The target was a CENP-V/GFA domain-containing protein from Sphingomonadales.

Target sequence: MSEAEAAGERRSGGCLCGSVRYETSWPPLLTGVCHCRHCQKQAGTAFSVLVAVPFAALERSGDLTVYEDGSESGNPVMRKFCGKCGSPVFSETPDGMAQGMIFIKAGTLDNPDELEPTVHFWTQSKQNWVTIPQGAVLLEKQ

Starting minibinder sequence: NAEQREKRQLKYEIKKTKQLAAHVYLKAPGPYMSKADKAEIQDRPFAILTRATNRKLSVSDLKRLLRRARRFKARVEEIAREADEAYRAAQQ

Predicted structure:
Amino acid sequence: MSEAEAAGERRSGGCLCGSVRYETSWPPLLTGVCHCRHCQKQAGTAFSVLVAVPFAALERSGDLTVYEDGSESGNPVMRKFCGKCGSPVFSETPDGMAQGMIFIKAGTLDNPDELEPTVHFWTQSKQNWVTIPQGAVLLEKQ
Amino acid sequence: NAEQREKRQLKYEIKKTKQLAAHVYLKAPGPYMSKADKAEIQDRPFAILTRATNRKLSVSDLKRLLRRARRFKARVEEIAREADEAYRAAQQ
């Protein structure tokens, strides 16, 4: 407790091949699970685990490829991934960036075992076989 | 045992309350929130609430922390509501 408070805790992560690396402040503002179809397709999984951190606290290196998800609406989610290995690393949502926050795909953290997601987003799109722990907060359409 | 189960439930409720507050903040119309309000929300309150639930605390301490988390959530909701009112007024 005091060690983490005094040190201004940092965490690191990166893509599968190592070309993209980052370091960020800790703890995150939010740790959640997104069940929306765009997350499912973008990550190739049943859901996406994400953490929201201050954009200003994020230090990163390596080249990211950007997919503008929803650009025809004028408010795209900027999905940033490693062009070499395909790992999705960051998502920049319009709402989050307006608040100075960026989402990290939590699977890219070097030590993800401490994560305790308690909020699930877009559960109306959850794959049927996935079970959400009892007591979790469920947000069906957001 | 019953005490340990109660502590786990209280810690979970604190984390849940904190994360709901974070969600309210992230969805608010950011251009209509002041820098001071954003700093009040972003800085230490989330880290403090997260750090506190990772410590050995009594049931009484955890109940006090839950009340603090609920007050913080209510404050974030108030700020977000004010920003939403300003946003809607600007669209008229």

All structures and effects on binding described here were computed by a model, not measured in a laboratory.

## Design 1

For predicted binding to the target, the combination of Lys18→Leu, Leu20→Phe and Arg55→Trp was strongly detrimental. In the starting design, binder Lys18 had grazed target Pro28 and Leu29, binder Leu20 had rested against target Val137, and binder Arg55, in a loop, had made no lasting contact. The variant could not be placed reliably on the target, so no single mutation could be blamed. The starting design remained the parent, meaning the best design so far and the basis for the next.

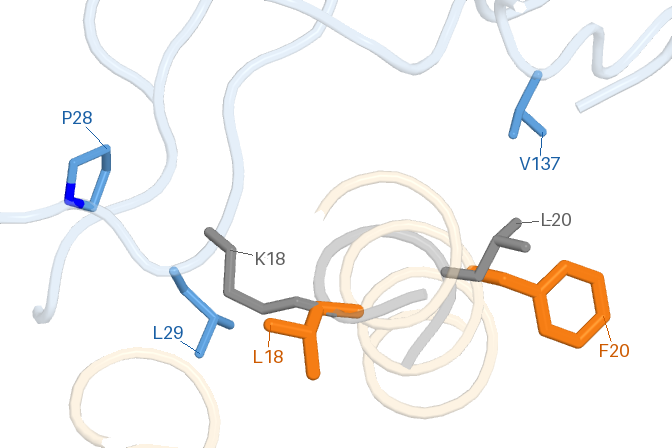
Lys18→Leu and Leu20→Phe overlaid on the parent's pose, with old side chains in gray, new ones in orange, and target Pro28, Leu29 and Val137 in blue. Throughout, dashed lines are the polar contacts of just the one model drawn; the text goes by what most predictions agree on, which may be fewer bonds.

## Design 2

Leu26→His greatly weakened predicted binding and was dropped. From the binder's first helix, Leu26 had nestled among target Leu29, Leu30, Met101 and Phe103. With histidine there, no dependable binding mode emerged. A polar ring probably suited this hydrophobic patch poorly, since burying it would leave its nitrogens short of hydrogen-bond partners.

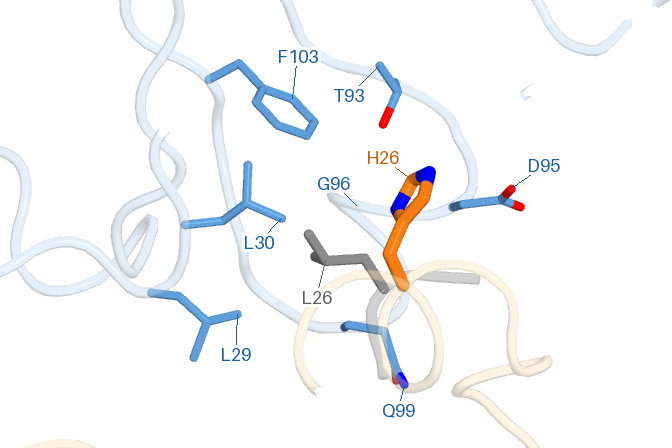
Leu26→His overlaid on the parent's pose, near target Leu29, Leu30 and Phe103.

## Design 3

Tyr12→Val, Ala22→Ile and Lys27→Tyr were evaluated together, and the result was predicted to bind far more loosely than the parent. Binder Tyr12 had lain against target Thr118 and Gly135 and hydrogen-bonded to the backbone of Gly135 and Ala136. Binder Ala22 had touched target Leu29 and Leu30, and binder Lys27 had formed a salt bridge with target Asp95. The variant's placement was uncertain, and a lost ring, added bulk or a lost charge could each have mattered. The parent was kept.

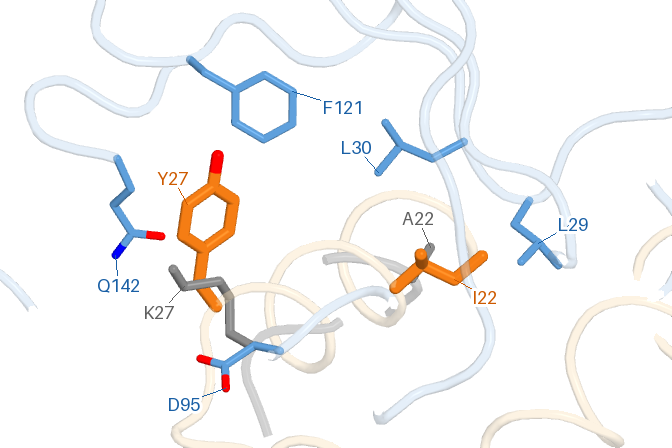
Ala22→Ile and Lys27→Tyr with target Leu29, Leu30, Asp95, Phe121 and Gln142.

## Design 4

With Lys38→Leu, the binder underperformed the parent in predicted binding and was set aside. On the binder's second helix, Lys38 had donated a hydrogen bond to the backbone of target Ala98, whereas leucine only brushed target Gln99. New hydrogen bonds from binder Lys18 and Ala28 to target Leu29 and Gln99, respectively, did not compensate. The site seemed to prefer a long, polar side chain.

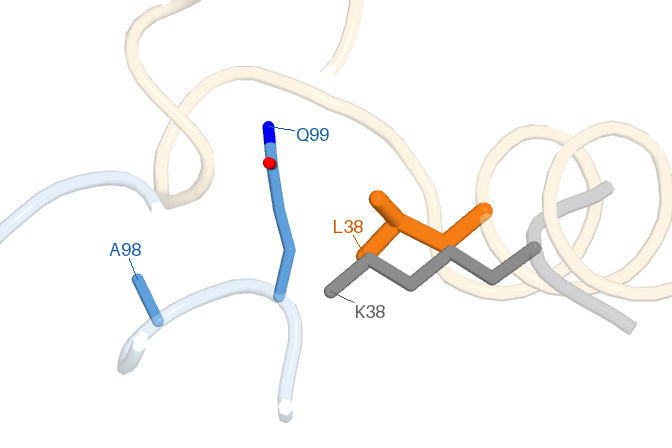
Lys38→Leu beside target Ala98 and Gln99.

## Design 5

For modelled binding, the set of Tyr12→Arg, Arg51→Ile and Arg70→Glu was highly detrimental, and it was not retained. Of these binder positions, only Tyr12 had engaged the target consistently, at target Thr118, Gly135 and Ala136. That made the tyrosine's loss the likeliest cause, although three simultaneous mutations and the lack of a trustworthy complex left this unproven.

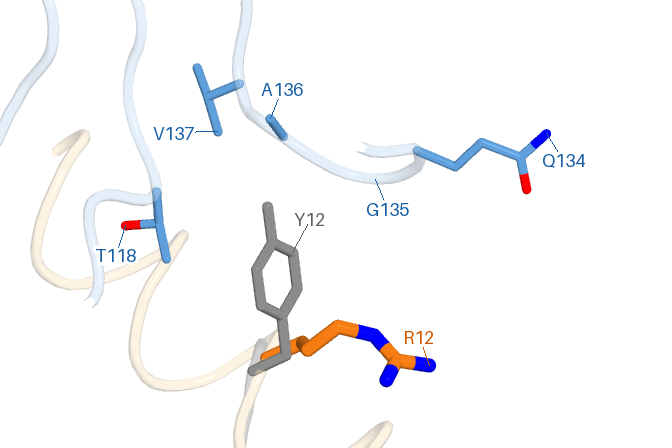
Tyr12→Arg overlaid on the parent's pose, near target Thr118, Gly135 and Ala136.

## Design 6

His23→Met, Lys27→Asn and Ala28→Thr together weakened predicted binding, so the parent stood. Binder His23 had contacted target Phe121 and Leu139 and hydrogen-bonded to target Gln142. Binder Lys27 had paired with target Asp95, while binder Ala28 had scarcely reached target Gln99. Giving up the hydrogen bond and the charge pair may have been costly, but the variant's position was too uncertain to tell.

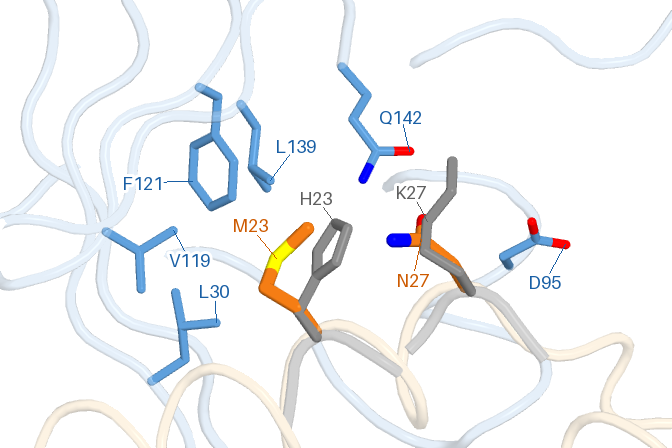
His23→Met and Lys27→Asn with target Asp95, Phe121, Leu139 and Gln142.

## Design 7

The next design carried Lys15→His and Gln19→Leu, and it was computed to be a much looser binder than the parent. Binder Lys15 had made a salt bridge with target Glu116, and binder Gln19 had hydrogen-bonded to target Thr118 and the backbone of Thr31. No convincing complex was obtained. Histidine is mostly uncharged and a leucine side chain cannot form hydrogen bonds, so either mutation could have removed a polar anchor. Neither was kept.

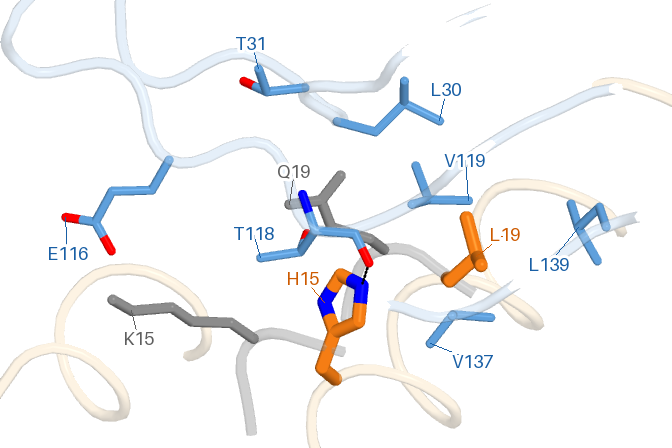
Lys15→His and Gln19→Leu with target Thr31, Glu116, Thr118 and Val119.

## Design 8

When Gly30→Lys was assessed, the binder fell far short of the parent in predicted binding and was discarded. Gly30, in a binder loop, had only skimmed target Ala98 and Gln99, and the variant had no well-defined placement. The contacts did not explain so large a loss. The loop may have needed glycine's small size or its unusual backbone freedom.

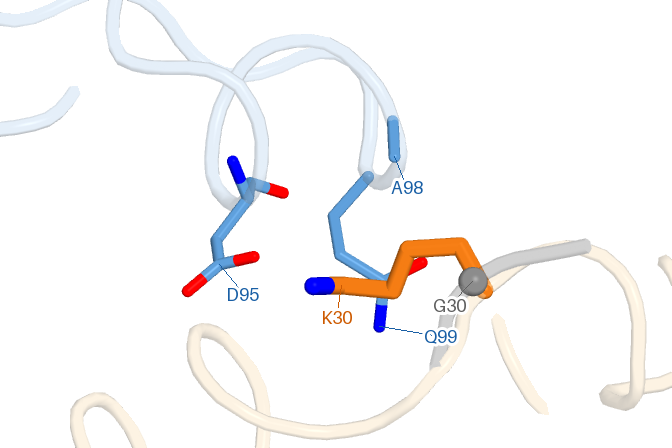
Gly30→Lys overlaid on the parent's pose, near target Asp95, Ala98 and Gln99.

## Design 9

For predicted binding, Gln19→His with Arg44→Leu was strongly beneficial, and this design became the parent. Binder His19 preserved the glutamine's hydrogen bonds to target Thr118 and the Thr31 backbone, while its packing shifted from target Thr31 and Val119 to Leu30, Thr31 and Thr118. Binder Tyr12 and Lys15 also gained packing against target Glu116, although some contacts with target Pro27 and Leu29 disappeared.

Binder position 44 had no persistent contact before or after. A rigid ring offering both hydrogen bonds and a flat packing surface was therefore the more plausible source of the gain, but neither mutation was tested alone.

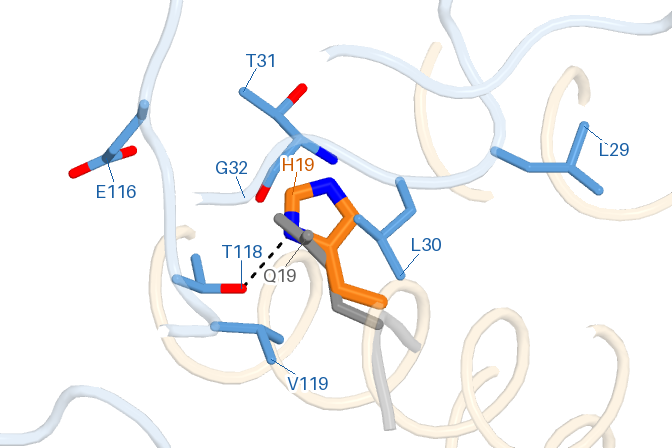
Gln19→His among target Leu30, Thr31, Thr118 and Val119.

## Design 10

His23→Val improved predicted binding and was carried forward. The binder's histidine had met target Phe121 and Leu139 and hydrogen-bonded to Gln142. Valine gave up that bond and settled against target Leu30, Val119 and Phe121, suggesting that a nonpolar fit was worth more here. On the second helix, binder Arg51 also gained a salt bridge with target Glu9.

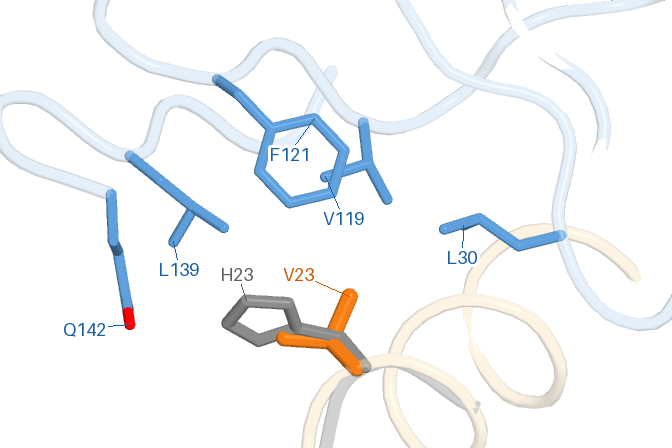
His23→Val with target Leu30, Val119, Phe121, Leu139 and Gln142.

## Design 11

Tyr25→Val was evaluated next, giving a binder expected to hold the target more loosely than the parent. Binder Tyr25 had spanned target Leu29, Gln99 and Met101. Valine kept the hydrogen bond made by its own backbone to target Gln99, but lost the Leu29 contact and the side-chain bond to the Gln99 backbone. Binder Lys38 and Gln42 also lost their hydrogen bonds to the target backbone. Valine was probably too short to support this cluster, and it was not adopted.

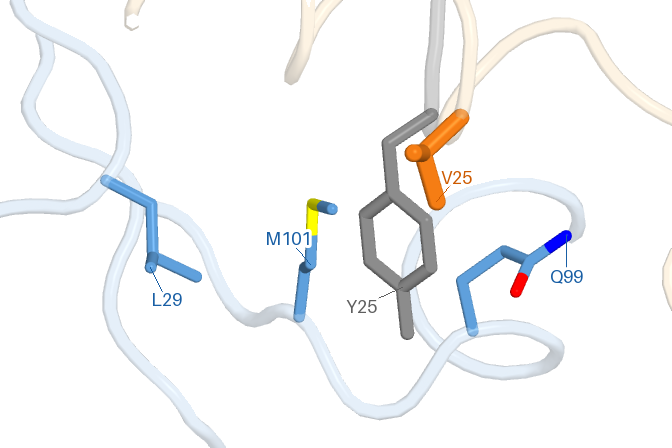
Tyr25→Val beside target Leu29, Gln99 and Met101.

## Design 12

With Tyr12→Arg alone, the binder underperformed the parent by a wide margin in the prediction. The binder's tyrosine had lain against target Glu116, Thr118 and Gly135, whereas arginine found no stable partner, even with that glutamate nearby. Binder His19 also lost its hydrogen bond to the target Thr31 backbone. This isolated one mutation from design 5 and suggested that the aromatic ring helped seat the first helix. Tyrosine stayed.

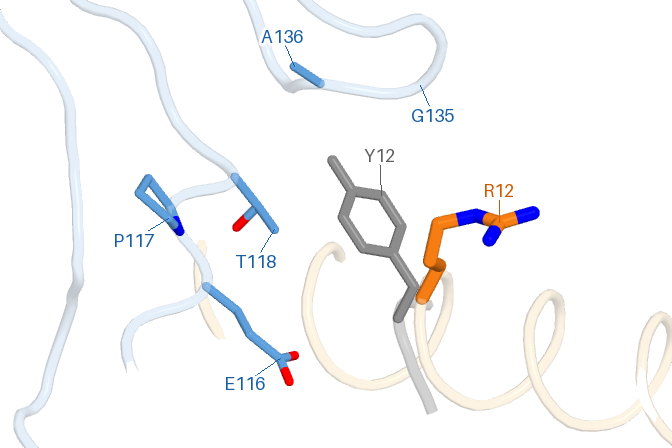
Tyr12→Arg with target Glu116, Thr118, Gly135 and Ala136.

## Design 13

For computed binding to the target, Lys18→Val was beneficial, and it joined the parent. Both side chains made only glancing contact with target Leu29, so direct contacts did not explain the gain. Elsewhere, binder Pro45, Phe46 and Leu49 picked up contacts with target Leu29, Pro54 and Pro27, respectively, while the first helix lost some packing. The binder may have settled a little differently as a whole.

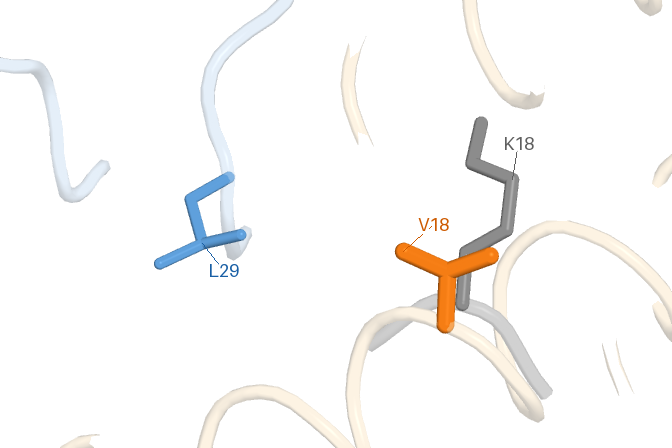
Lys18→Val next to target Leu29.

## Design 14

Ala22→Met, Val23→Trp and Thr50→Lys together had essentially no effect on predicted binding. Binder Met22 reached beyond target Leu29 to Leu30 and Met101. Binder Trp23 kept valine's contacts and added target Leu139 and a hydrogen bond to Gln142. At binder position 50, packing against target Ala6 and Ala7 gave way to a salt bridge with Glu9. The added contacts brought no net advantage, perhaps because gains and costs cancelled, and the parent was unchanged.

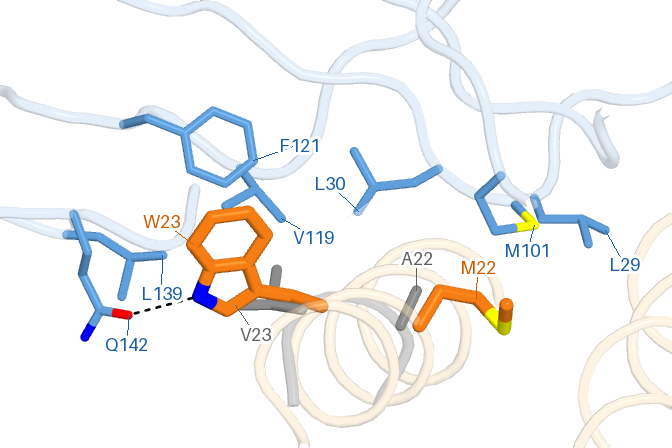
Ala22→Met and Val23→Trp with target Leu29, Leu30, Met101, Phe121 and Gln142.

## Design 15

This design combined Ala22→Met, Pro45→Ala and Thr53→Arg, and it was predicted to bind more tightly than the parent. Binder Met22 added target Met101 to its contact with Leu29. Where binder Thr53 had lacked a regular partner, arginine formed salt bridges with target Glu9 and Glu114 and leaned on Pro27, despite approaching the like charge of target Arg11.

Binder Ala45 touched target Leu29 less than proline had, but alanine generally suits a helix better. Packing, charge pairing and helix stability could all have contributed, and all three mutations passed into the new parent.

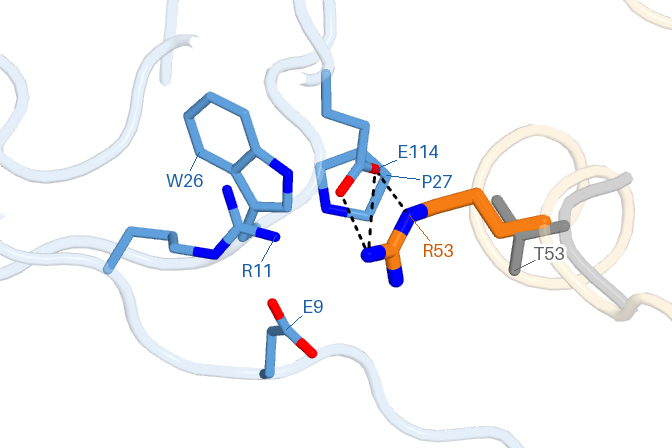
Thr53→Arg with target Glu9, Arg11, Pro27 and Glu114.

## Design 16

When Phe46→Ala was assessed, the binder performed much like the parent in predicted binding. Binder Phe46 had covered target Trp26, Pro27 and Leu29, while alanine hardly reached Leu29. Neighbouring binder Ala45 gained packing against that leucine. The ring apparently contributed less than its contacts implied, but with no gain from removing it, Phe46 remained.

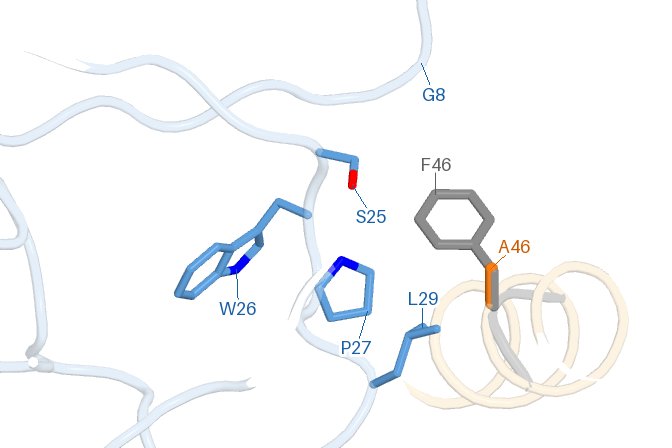
Phe46→Ala beside target Trp26, Pro27 and Leu29.

## Design 17

For modelled binding, Leu20→Tyr with Met22→Val was neutral, and neither was carried forward. Binder Tyr20 rested on target Val137 as leucine had, and binder Val22 kept target Leu29 but lost Met101. Unless opposing effects cancelled, both positions tolerated uncharged side chains of different sizes.

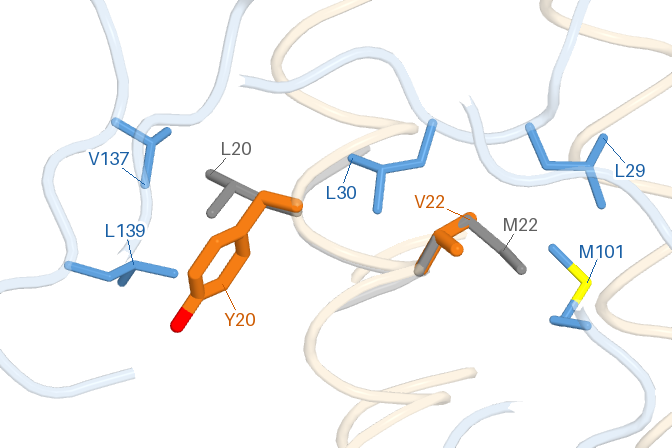
Leu20→Tyr and Met22→Val with target Leu29, Met101 and Val137.

## Design 18

Tyr25→Phe and Lys38→Arg left predicted binding about the same, so the parent was retained. Binder Phe25 lacked the hydroxyl that had bonded to the target Gln99 backbone, but it lay against Gln99 and Met101. Binder Arg38 traded the hydrogen bond to target Ala98 for packing against Gln99. Alongside designs 4 and 11, this suggested that a ring at binder position 25 and a long, positive side chain at 38 mattered more than those particular bonds.

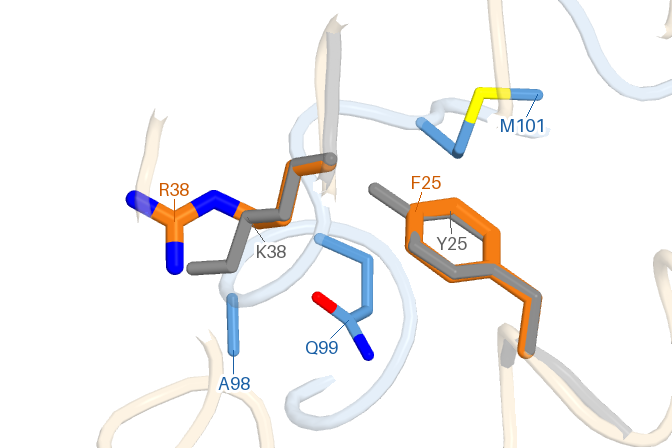
Tyr25→Phe and Lys38→Arg with target Ala98, Gln99 and Met101.

## Design 19

Met22→Arg and Met33→Asn were evaluated as a pair, and the resulting binder was predicted to be far weaker than the parent. Binder Arg22 kept target Met101 but lost Leu29, and binder loop residue 33 lost its faint contact with target Gln99. The hydrogen bond from binder Tyr25 to the target Gln99 backbone also disappeared. A charge on the hydrophobic patch was the likelier cause, though the loop mutation could not be excluded. Both were dropped.

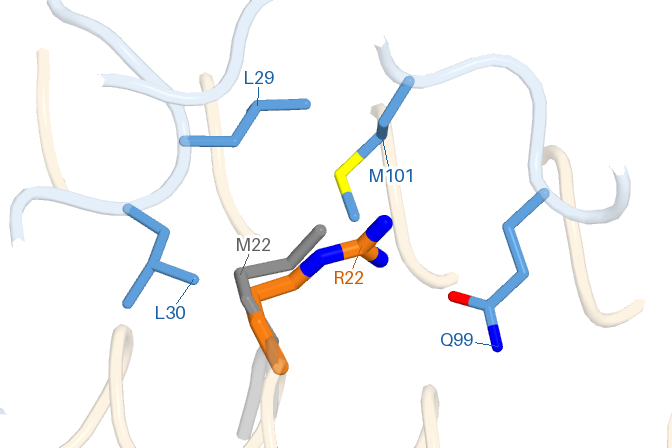
Met22→Arg with target Leu29, Leu30, Gln99 and Met101.

## The best design and what the predictions favor

Design 15 was the best overall, with far better predicted binding than the start. It carried Lys18→Val, Gln19→His, Ala22→Met, His23→Val, Arg44→Leu, Pro45→Ala and Thr53→Arg.

Final sequence: NAEQREKRQLKYEIKKTVHLAMVVYLKAPGPYMSKADKAEIQDLAFAILTRARNRKLSVSDLKRLLRRARRFKARVEEIAREADEAYRAAQQ

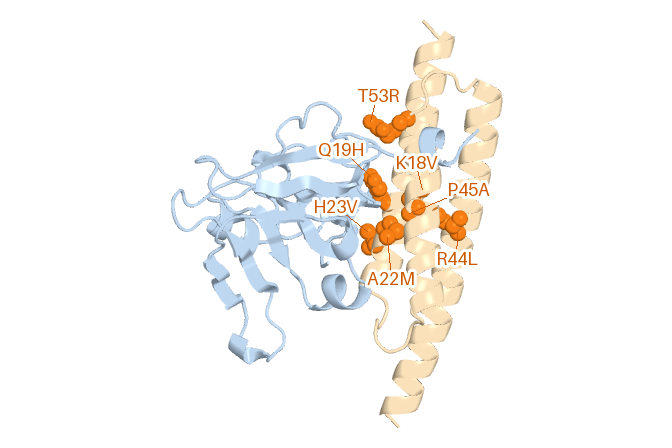
The whole final complex, with the target in pale blue, the binder in pale orange and the side chains that differ from the start as orange spheres.

The predictions favor a binder whose first helix lays nonpolar side chains across target Leu29, Leu30, Met101, Val119 and Phe121. That means leucine at binder position 26, methionine or perhaps valine at 22, and valine over histidine at 23. Valine is also preferred to lysine at 18. Around target Thr31, Glu116 and Thr118, they favor the binder's aromatic Tyr12, positive Lys15 and a residue at 19, such as histidine, that both packs and forms hydrogen bonds.

Near target Ala98 and Gln99, the preferred binder has an aromatic ring at 25, glycine at 30 and lysine or arginine at 38. Arginine at binder position 53 can pair with target Glu9 and Glu114, though its benefit was seen only in combination, and binder positions 20 and 46 appear more forgiving. The predictions argue against removing the binder's rings at 12 and 25, replacing its loop glycine with a long side chain, or pressing polar or charged groups onto the hydrophobic patch from position 26 and probably 22.